# A minibinder against 15-hydroxyprostaglandin dehydrogenase

The target is 15-hydroxyprostaglandin dehydrogenase [NAD(+)].

Target sequence: MQLTGKIALVTGAARGMGKGFAEAILERGAKVALLDTNESIGQETAAAFALKYGADMCTFVLCDVTDKGQLEGAFQQVVDRFGGLDLVVNNAGILNEVEWEKCINVNLVSVVRGCHLGLHYMGKQNGGKGGLIINTASVAGSLYAFPPPVYAATKAGVVGLTKSLGVRICICIIYANVQE

Starting binder: GLDDPGSSDPFDVVAAKDPADMTPEEREELIRDLKEELTAIVRRVFESMGHDADIDAYVEQTDEAIIVFLPVEVN

In silico complex, binder last:
């Protein structure tokens, strides 16, 4: 898959799987916006990618995906800076059974909003050229003898959302069975 | 055009044409290409994290949509 001239947005992109997605996309010639709440790690990752792939190939955008205004503003900044949007990776996620409302807001509500914003900018009925939305579902499956219940519920919700909402754009769900 | 055998990048096909407007042959070619290319991307992601991953991509589809699933098992 050649992504030369394409524009991608990745949430949770400062480190881990989100950074991995961003690098895989950069290797294929796309420009990438890195969205994260961790400004110091996010800027460090963006600077490293700028040295490796080119100064105009990526940017860091400070964004709390649970904040509707910040997420909307981040999508608009990406479109304004790079001139479009072709690929959205909804990857931000946390595992926190104590702050379970935050877990739902990060892992599921933000993905709903990211899908809606992706359809808004990329959907052909909205003047877009089409595009792809990637949702990550489960990144901690086999790490636990029993999956944490709220985390597991949010990832099942992402699967259900993807099946219902992805009627016009190909969406990939990744079930990870990671030993950490 | 879409009939050019040398210009069938699956990303461009998805962007150019809704699944509802594809022939069965166009759909099967797109599905094959998407599974292969998305598997390569996801494998690269797990390799960057130091993991060797087994991926068995499969597809669910309707007349209006193609949904690629990439279940990952880390060795």
């Amino acid at each position: 898959m050649q992504l030369t001239g394409k524009i991608a947005l990745v949430t949770g992109a400062a480190r881990g799987m989100g950074k991995g997605f961003a690098e895989a996309i950069l290797e294929r010639g796309a420009k990438v916006a890195l969205l994260d709440t961790n400004e110091s790690i996010g800027q460090e990752t963006a600077a490293a990618f700028a040295l490796k792939y080119g100064a105009d190939m990526c940017t860091f955008v400070l964004c709390d995906v649970t904040d509707k205004g910040q997420l909307e503003g981040a999508f608009q900044q990406v479109v304004d800076r790079f001139g479009g949007l072709d690929l959205v990776v909804n990857n931000a996620g946390i595992l926190n059974e104590v702050e379970w409302e935050k877990c739902i807001n990060v892992n599921l509500v933000s993905v709903v909003r990211g899908c809606h914003l992706g359809l808004h900018y990329m959907g052909k009925q909205n003047g877009g050229k089409g595009g792809l939305i990637i949702n990550t579902a489960s990144v901690a499956g086999s790490l636990y003898a029993f999956p944490p219940p709220v985390y597991a519920a949010t990832k099942a919700g992402v699967v259900g959302l993807t099946k219902s909402l992805g009627v016009r754009i190909c969406i990939c769900i990744i079930y990870a069975n990671v030993q950490e | 055009g879409l009939d050019d055998p040398g210009s069938s990048d699956p990303f461009d096909v998805v962007a150019a044409k809704d699944p509802a407007d594809m022939t069965p042959e166009e759909r099967e070619e797109l599905i094959r290409d998407l599974k292969e290319e998305l598997t390569a991307i996801v494998r690269r992601v797990f390799e960057s994290m130091g993991h060797d991953a087994d991926i068995d991509a499969y597809v669910e589809q309707t007349d209006e949509a193609i949904i690629v699933f990439l279940p990952v098992e880390v060795n």

All structures and binding effects described here come from prediction, and none from measurement.

## Charged and polar contacts

The first candidate combines E37→Q and R44→L. Binder E37 hydrogen-bonds to the backbone of target M1, while R44 lies against target A24 and forms a salt bridge with E27. The result is predicted to bind more loosely than the working design, here the starting sequence. Q37 keeps the hydrogen bond, but L44 only grazes target R28, making the lost charge pair the likelier cause.

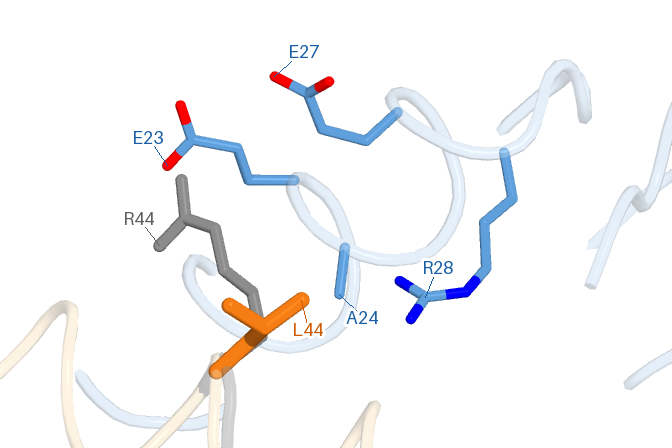
R44→L beside target E23, A24, E27 and R28, with the old side chain gray, the new one orange and the target blue. Each close-up shows one of several predicted models, with close polar atoms joined by dashes; the description keeps to bonds found in a majority of the models.

R44→Y and E60→F replace the binder's salt-bridge partners for target E27 and K163, respectively. Owing to these substitutions, the modelled complex weakens. Y44 covers target E23, A24 and E27, while F60 finds no lasting partner. Aromatic bulk seems a poor exchange for complementary charge, though the two losses cannot be separated.

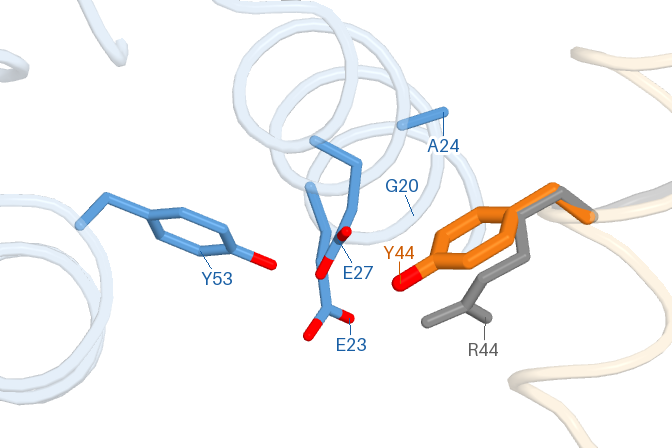
R44→Y with target G20, E23, A24, E27 and Y53.

Next come A15→E and D18→E. The backbone of binder A15 hydrogen-bonds to target K124, and D18 pairs with target K124 and R168. Carrying both glutamates, the binder forms a weaker predicted interaction. E15 gains a salt bridge to target K6 as binder D12 loses its own, and sits near the like-charged target D86. E18 retains only R168. The added charge apparently competes for a partner while introducing repulsion.

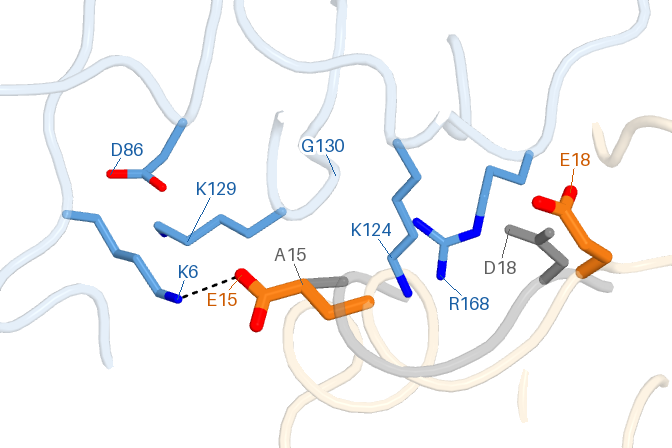
A15→E and D18→E among target K6, D86, K124, K129, G130 and R168.

## Nonpolar surfaces and the paired strand

F11→H, F46→L, L70→Q and V74→Y are evaluated together. Binder F11 nestles among target M1, L3, K6, D86 and L132, and F46 meets target M17 and I174. L70 touches target C172 and pairs its backbone with I173 and Y175, while V74 skims target N177. Predicted binding is far looser, and no reliable bound arrangement emerges. Placing polar groups at nonpolar contacts is a plausible cause, but no single substitution can be blamed.

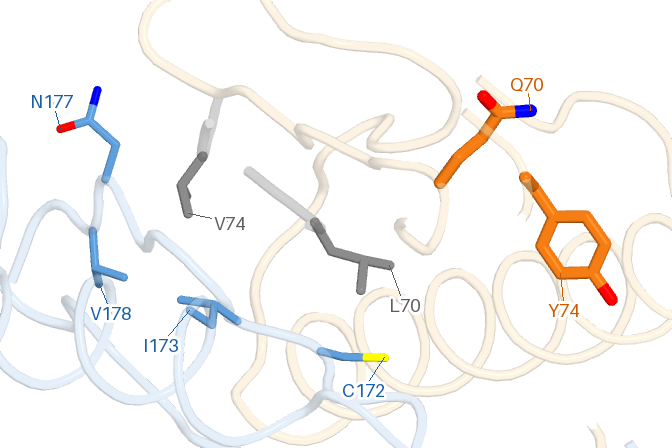
L70→Q and V74→Y, overlaid on the earlier design's pose, with target C172, I173, N177 and V178.

V14→M and V45→I enlarge two binder valines. V14 lightly touches target K124, G131 and C170, and V45 rests on target M17, G20 and F21. With this pair, the computed complex weakens. M14 reaches target I169 and makes a backbone hydrogen bond to K124. I45 keeps the valine's partners, but binder I41 loses target F21, R44 loses A24, and the D12 salt bridge disappears. Extra bulk may be displacing neighbors.

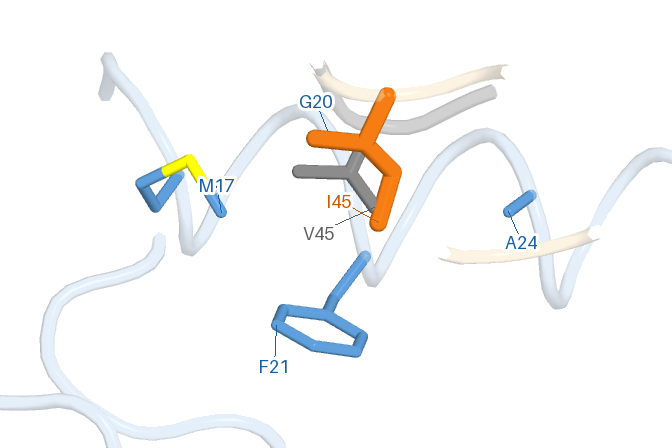
V45→I against target M17, G20, F21 and A24.

S48→T alters a binder residue that just reaches target G20, and P71→N one that lies against target Y175. This candidate's predicted interaction is stronger, and it becomes the working design. T48 settles onto G20, whereas N71 makes no persistent contact. Threonine's methyl group may fill space over the glycine, and removing proline may ease strand pairing, but neither effect is isolated.

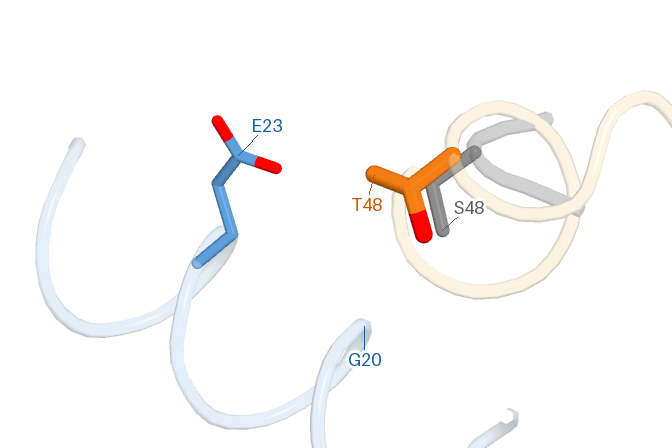
S48→T near target G20 and E23.

Under evaluation next are D4→S, at a binder loop position with no regular target partner, and A65→S, where the alanine meets target G166 and V167. The binder is predicted to hold about as tightly as the working design, which is retained. S4 remains free and S65 brushes target V167 and R168, suggesting that neither original side chain contributes much.

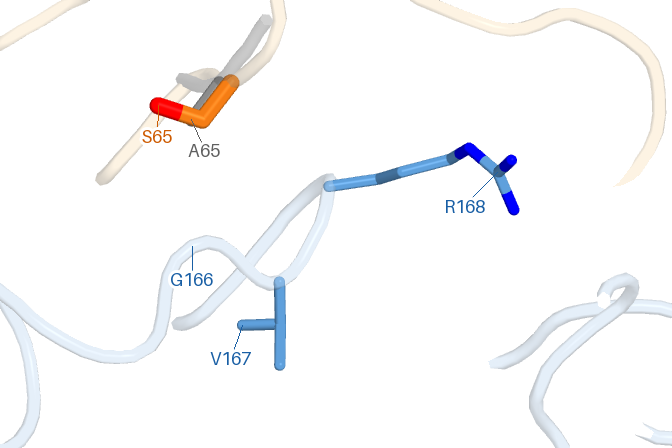
A65→S beside target G166, V167 and R168.

## The target's N-terminus and adjoining helix

F11→H, E37→R, R44→S and E64→Q form the next candidate. Binder F11 occupies its pocket, now including target L87, and E37 bonds to target M1. R44 pairs with target E27, though near the like-charged K52, and E64 touches target V167. Owing to these substitutions, the modelled complex weakens greatly. H11 disengages, R37 loses the hydrogen bond, and S44 and Q64 make only glancing contacts. Losing the aromatic anchor and polar links together probably explains the size of the drop.

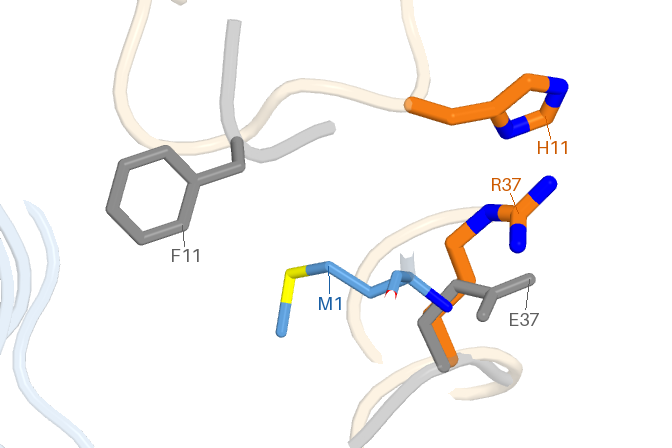
F11→H and E37→R near target M1, with the old binder overlaid on the new pose.

Another candidate joins K17→A, E37→D, R44→M and L70→Y. Binder K17 skims target K124, E37 and R44 hold target M1 and E27, and L70 here lightly touches target I173 through Y175. The predicted interaction is much weaker than the working design's. A17 stays marginal and D37 preserves the hydrogen bond. M44 covers target E27 without neutralizing it, while Y70 contacts target I173 and pairs its backbone with I174. The missing salt bridge and an altered strand pairing are both possible causes.

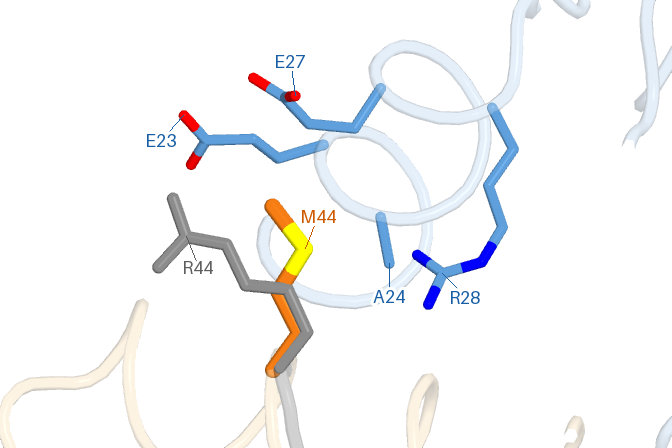
R44→M with target E23, A24, E27 and R28.

D9→N, V14→L, D56→E and E73→H are assessed together. Binder D9 hydrogen-bonds to the backbone of target Q2, V14 grazes target K124 and G131, and D56 and E73 have no stable partners. The resulting binder is predicted to be tighter and becomes the working design. N9 keeps its bond, L14 adds a backbone bond to K124, H73 brushes target N177, and E56 stays free. Binder P10 and V42 gain contacts with target M1 and F21, respectively. Better seating of the helices may help, but the K124 bond alone is insufficient explanation, since M14 also made it.

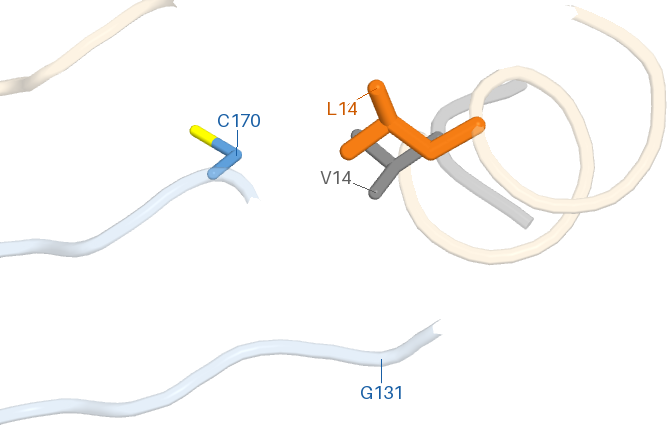
V14→L beside target G131 and C170.

F11→L and L14→E change the binder's pocket-filling ring and the residue just bonded to target K124. With them, the computed complex weakens sharply. L11 retains target M1, L3 and L132 but gives up K6, D86 and L87. E14 turns to target K6 and K129, and binder positions 14, 15 and 18 all lose their links to K124. An underfilled pocket and a new charge pair may together shift the helix.

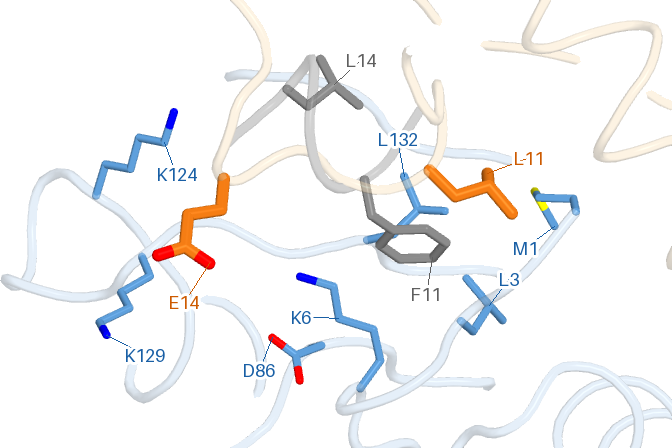
F11→L and L14→E among target M1, L3, K6, D86, K124, K129 and L132.

## The long binder helix and its flanks

The substitutions I41→L and E64→D affect a binder isoleucine lying on target F21 and R28 and a glutamate skimming target V167 and R168. The predicted interaction roughly matches that of the working design, which stays. L41 trades F21 for target A24, and D64 forms a backbone hydrogen bond with R168. The rearranged contacts appear about equivalent.

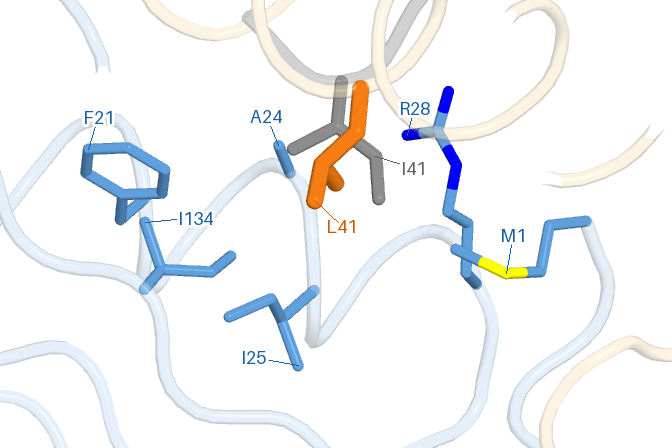
I41→L amid target M1, F21, A24, I25, R28 and I134.

I41→L is then evaluated with I67→V, which shortens a binder side chain resting on target K163. Modelled binding is about as tight as before, and neither substitution is adopted. L41 again meets target A24 and R28, while V67 only brushes target T162 and I171. The repeated result suggests that position 41 accepts either isomer.

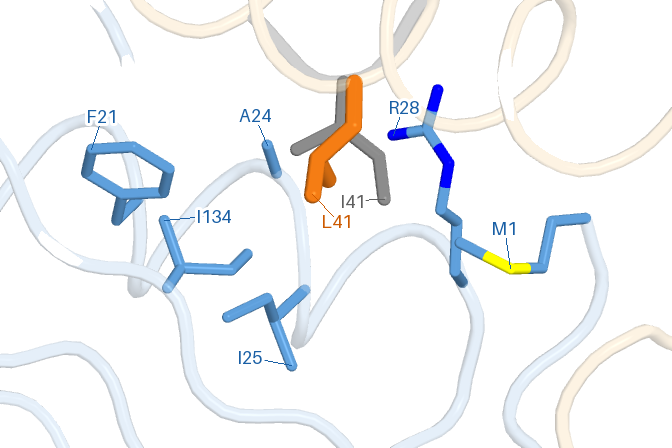
I41→L, from the candidate containing I67→V, with target M1, F21, A24, I25, R28 and I134.

F11→V, L34→V, E37→L and F69→M come next. Besides the F11 pocket and E37 hydrogen bond, they involve binder L34 on target C170 and F69 on target K163, I173 and Y175. Owing to this set, the predicted complex weakens. V11 loses target M1, L3 and L87, V34 keeps C170, and M69 loses K163. L37 touches M1 and L3 but makes no hydrogen bond. Smaller side chains probably cover these surfaces less completely.

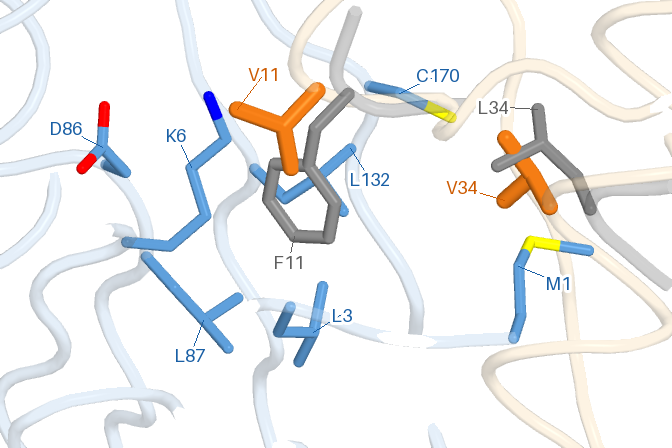
F11→V and L34→V with target M1, L3, K6, D86, L87, L132 and C170.

P19→I and E64→D alter binder loops, where P19 has no consistent target contact and E64 grazes target V167 and R168. Carrying them, the binder is expected to match the working design, which remains in place. I19 stays unengaged, and D64 only skirts target G166 through R168, without the backbone bond seen earlier. Both positions seem peripheral.

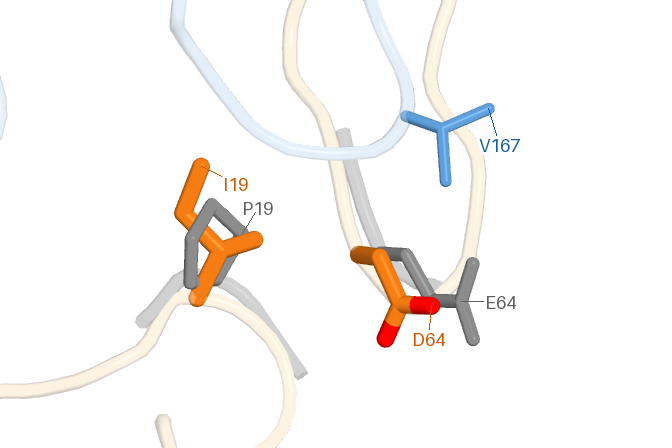
E64→D and P19→I, with target V167.

It is V45→F with H73→I that is now evaluated. Binder V45 fits against target M17, G20 and F21, and H73 lightly touches target N177. The candidate is predicted to bind far more loosely. F45 shifts to target G16 and M17, both of which binder M49 loses, while I73 merely brushes target Q179. The ring seems too large for this shallow site, in keeping with the milder loss in the candidate containing I45.

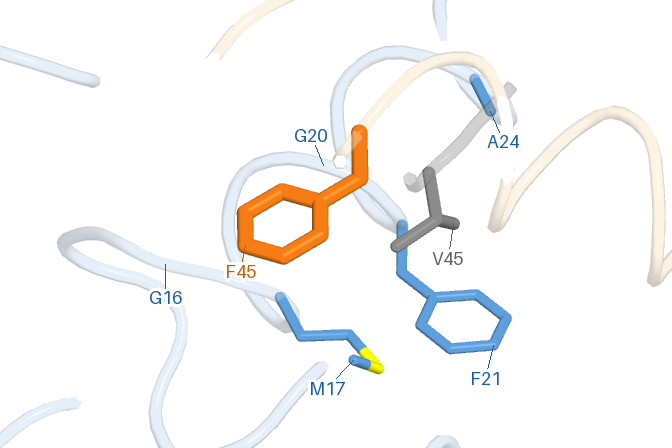
V45→F against target G16, M17, G20, F21 and A24.

## The assembled interface

The best design overall carries D9→N, V14→L, S48→T, D56→E, P71→N and E73→H. It is predicted to bind better than the starting sequence, with a confidently modelled interface.

Final binder: GLDDPGSSNPFDVLAAKDPADMTPEEREELIRDLKEELTAIVRRVFETMGHDADIEAYVEQTDEAIIVFLNVHVN

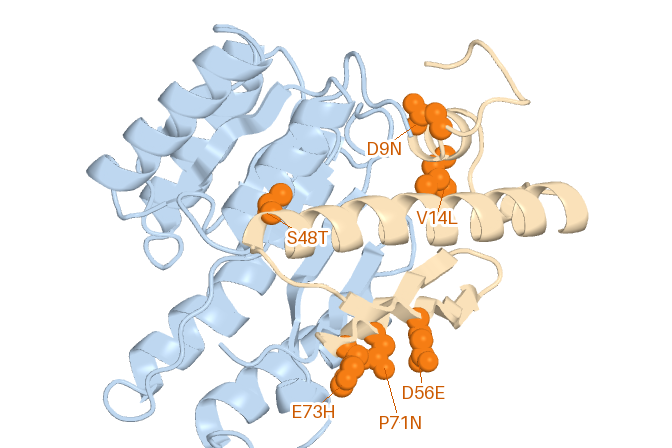
The whole final complex, with the target pale blue, the binder pale orange and side chains that differ from the start as orange spheres.

The predictions favor phenylalanine at binder position 11, filling the pocket around target M1, L3 and L132, and arginine at 44, opposite target E27. Every candidate replacing either fares worse, although always alongside other substitutions. They also favor a compact valine at 45 over target G20, and a side chain at 37 that can hydrogen-bond to the backbone of target M1. Binder D12, D18 and E60 supply acidic partners for target K6, K124 and K163.

Binder V68, L70 and V72 pair through their backbones with the target strand from I171 to N177, and the favored design keeps leucine at 70 and aromatic F46 and F69 nearby. L14, T48 and N71 belong to favorable combinations, without individual proof. Binder positions 4, 19, 41, 64, 65 and 67 appear tolerant of the changes tried.

The models argue against smaller or polar residues at binder position 11, added acids at 14 or 15, extra bulk at 45, polar or aromatic replacements at 70, and exchanging salt bridges for nonpolar contact.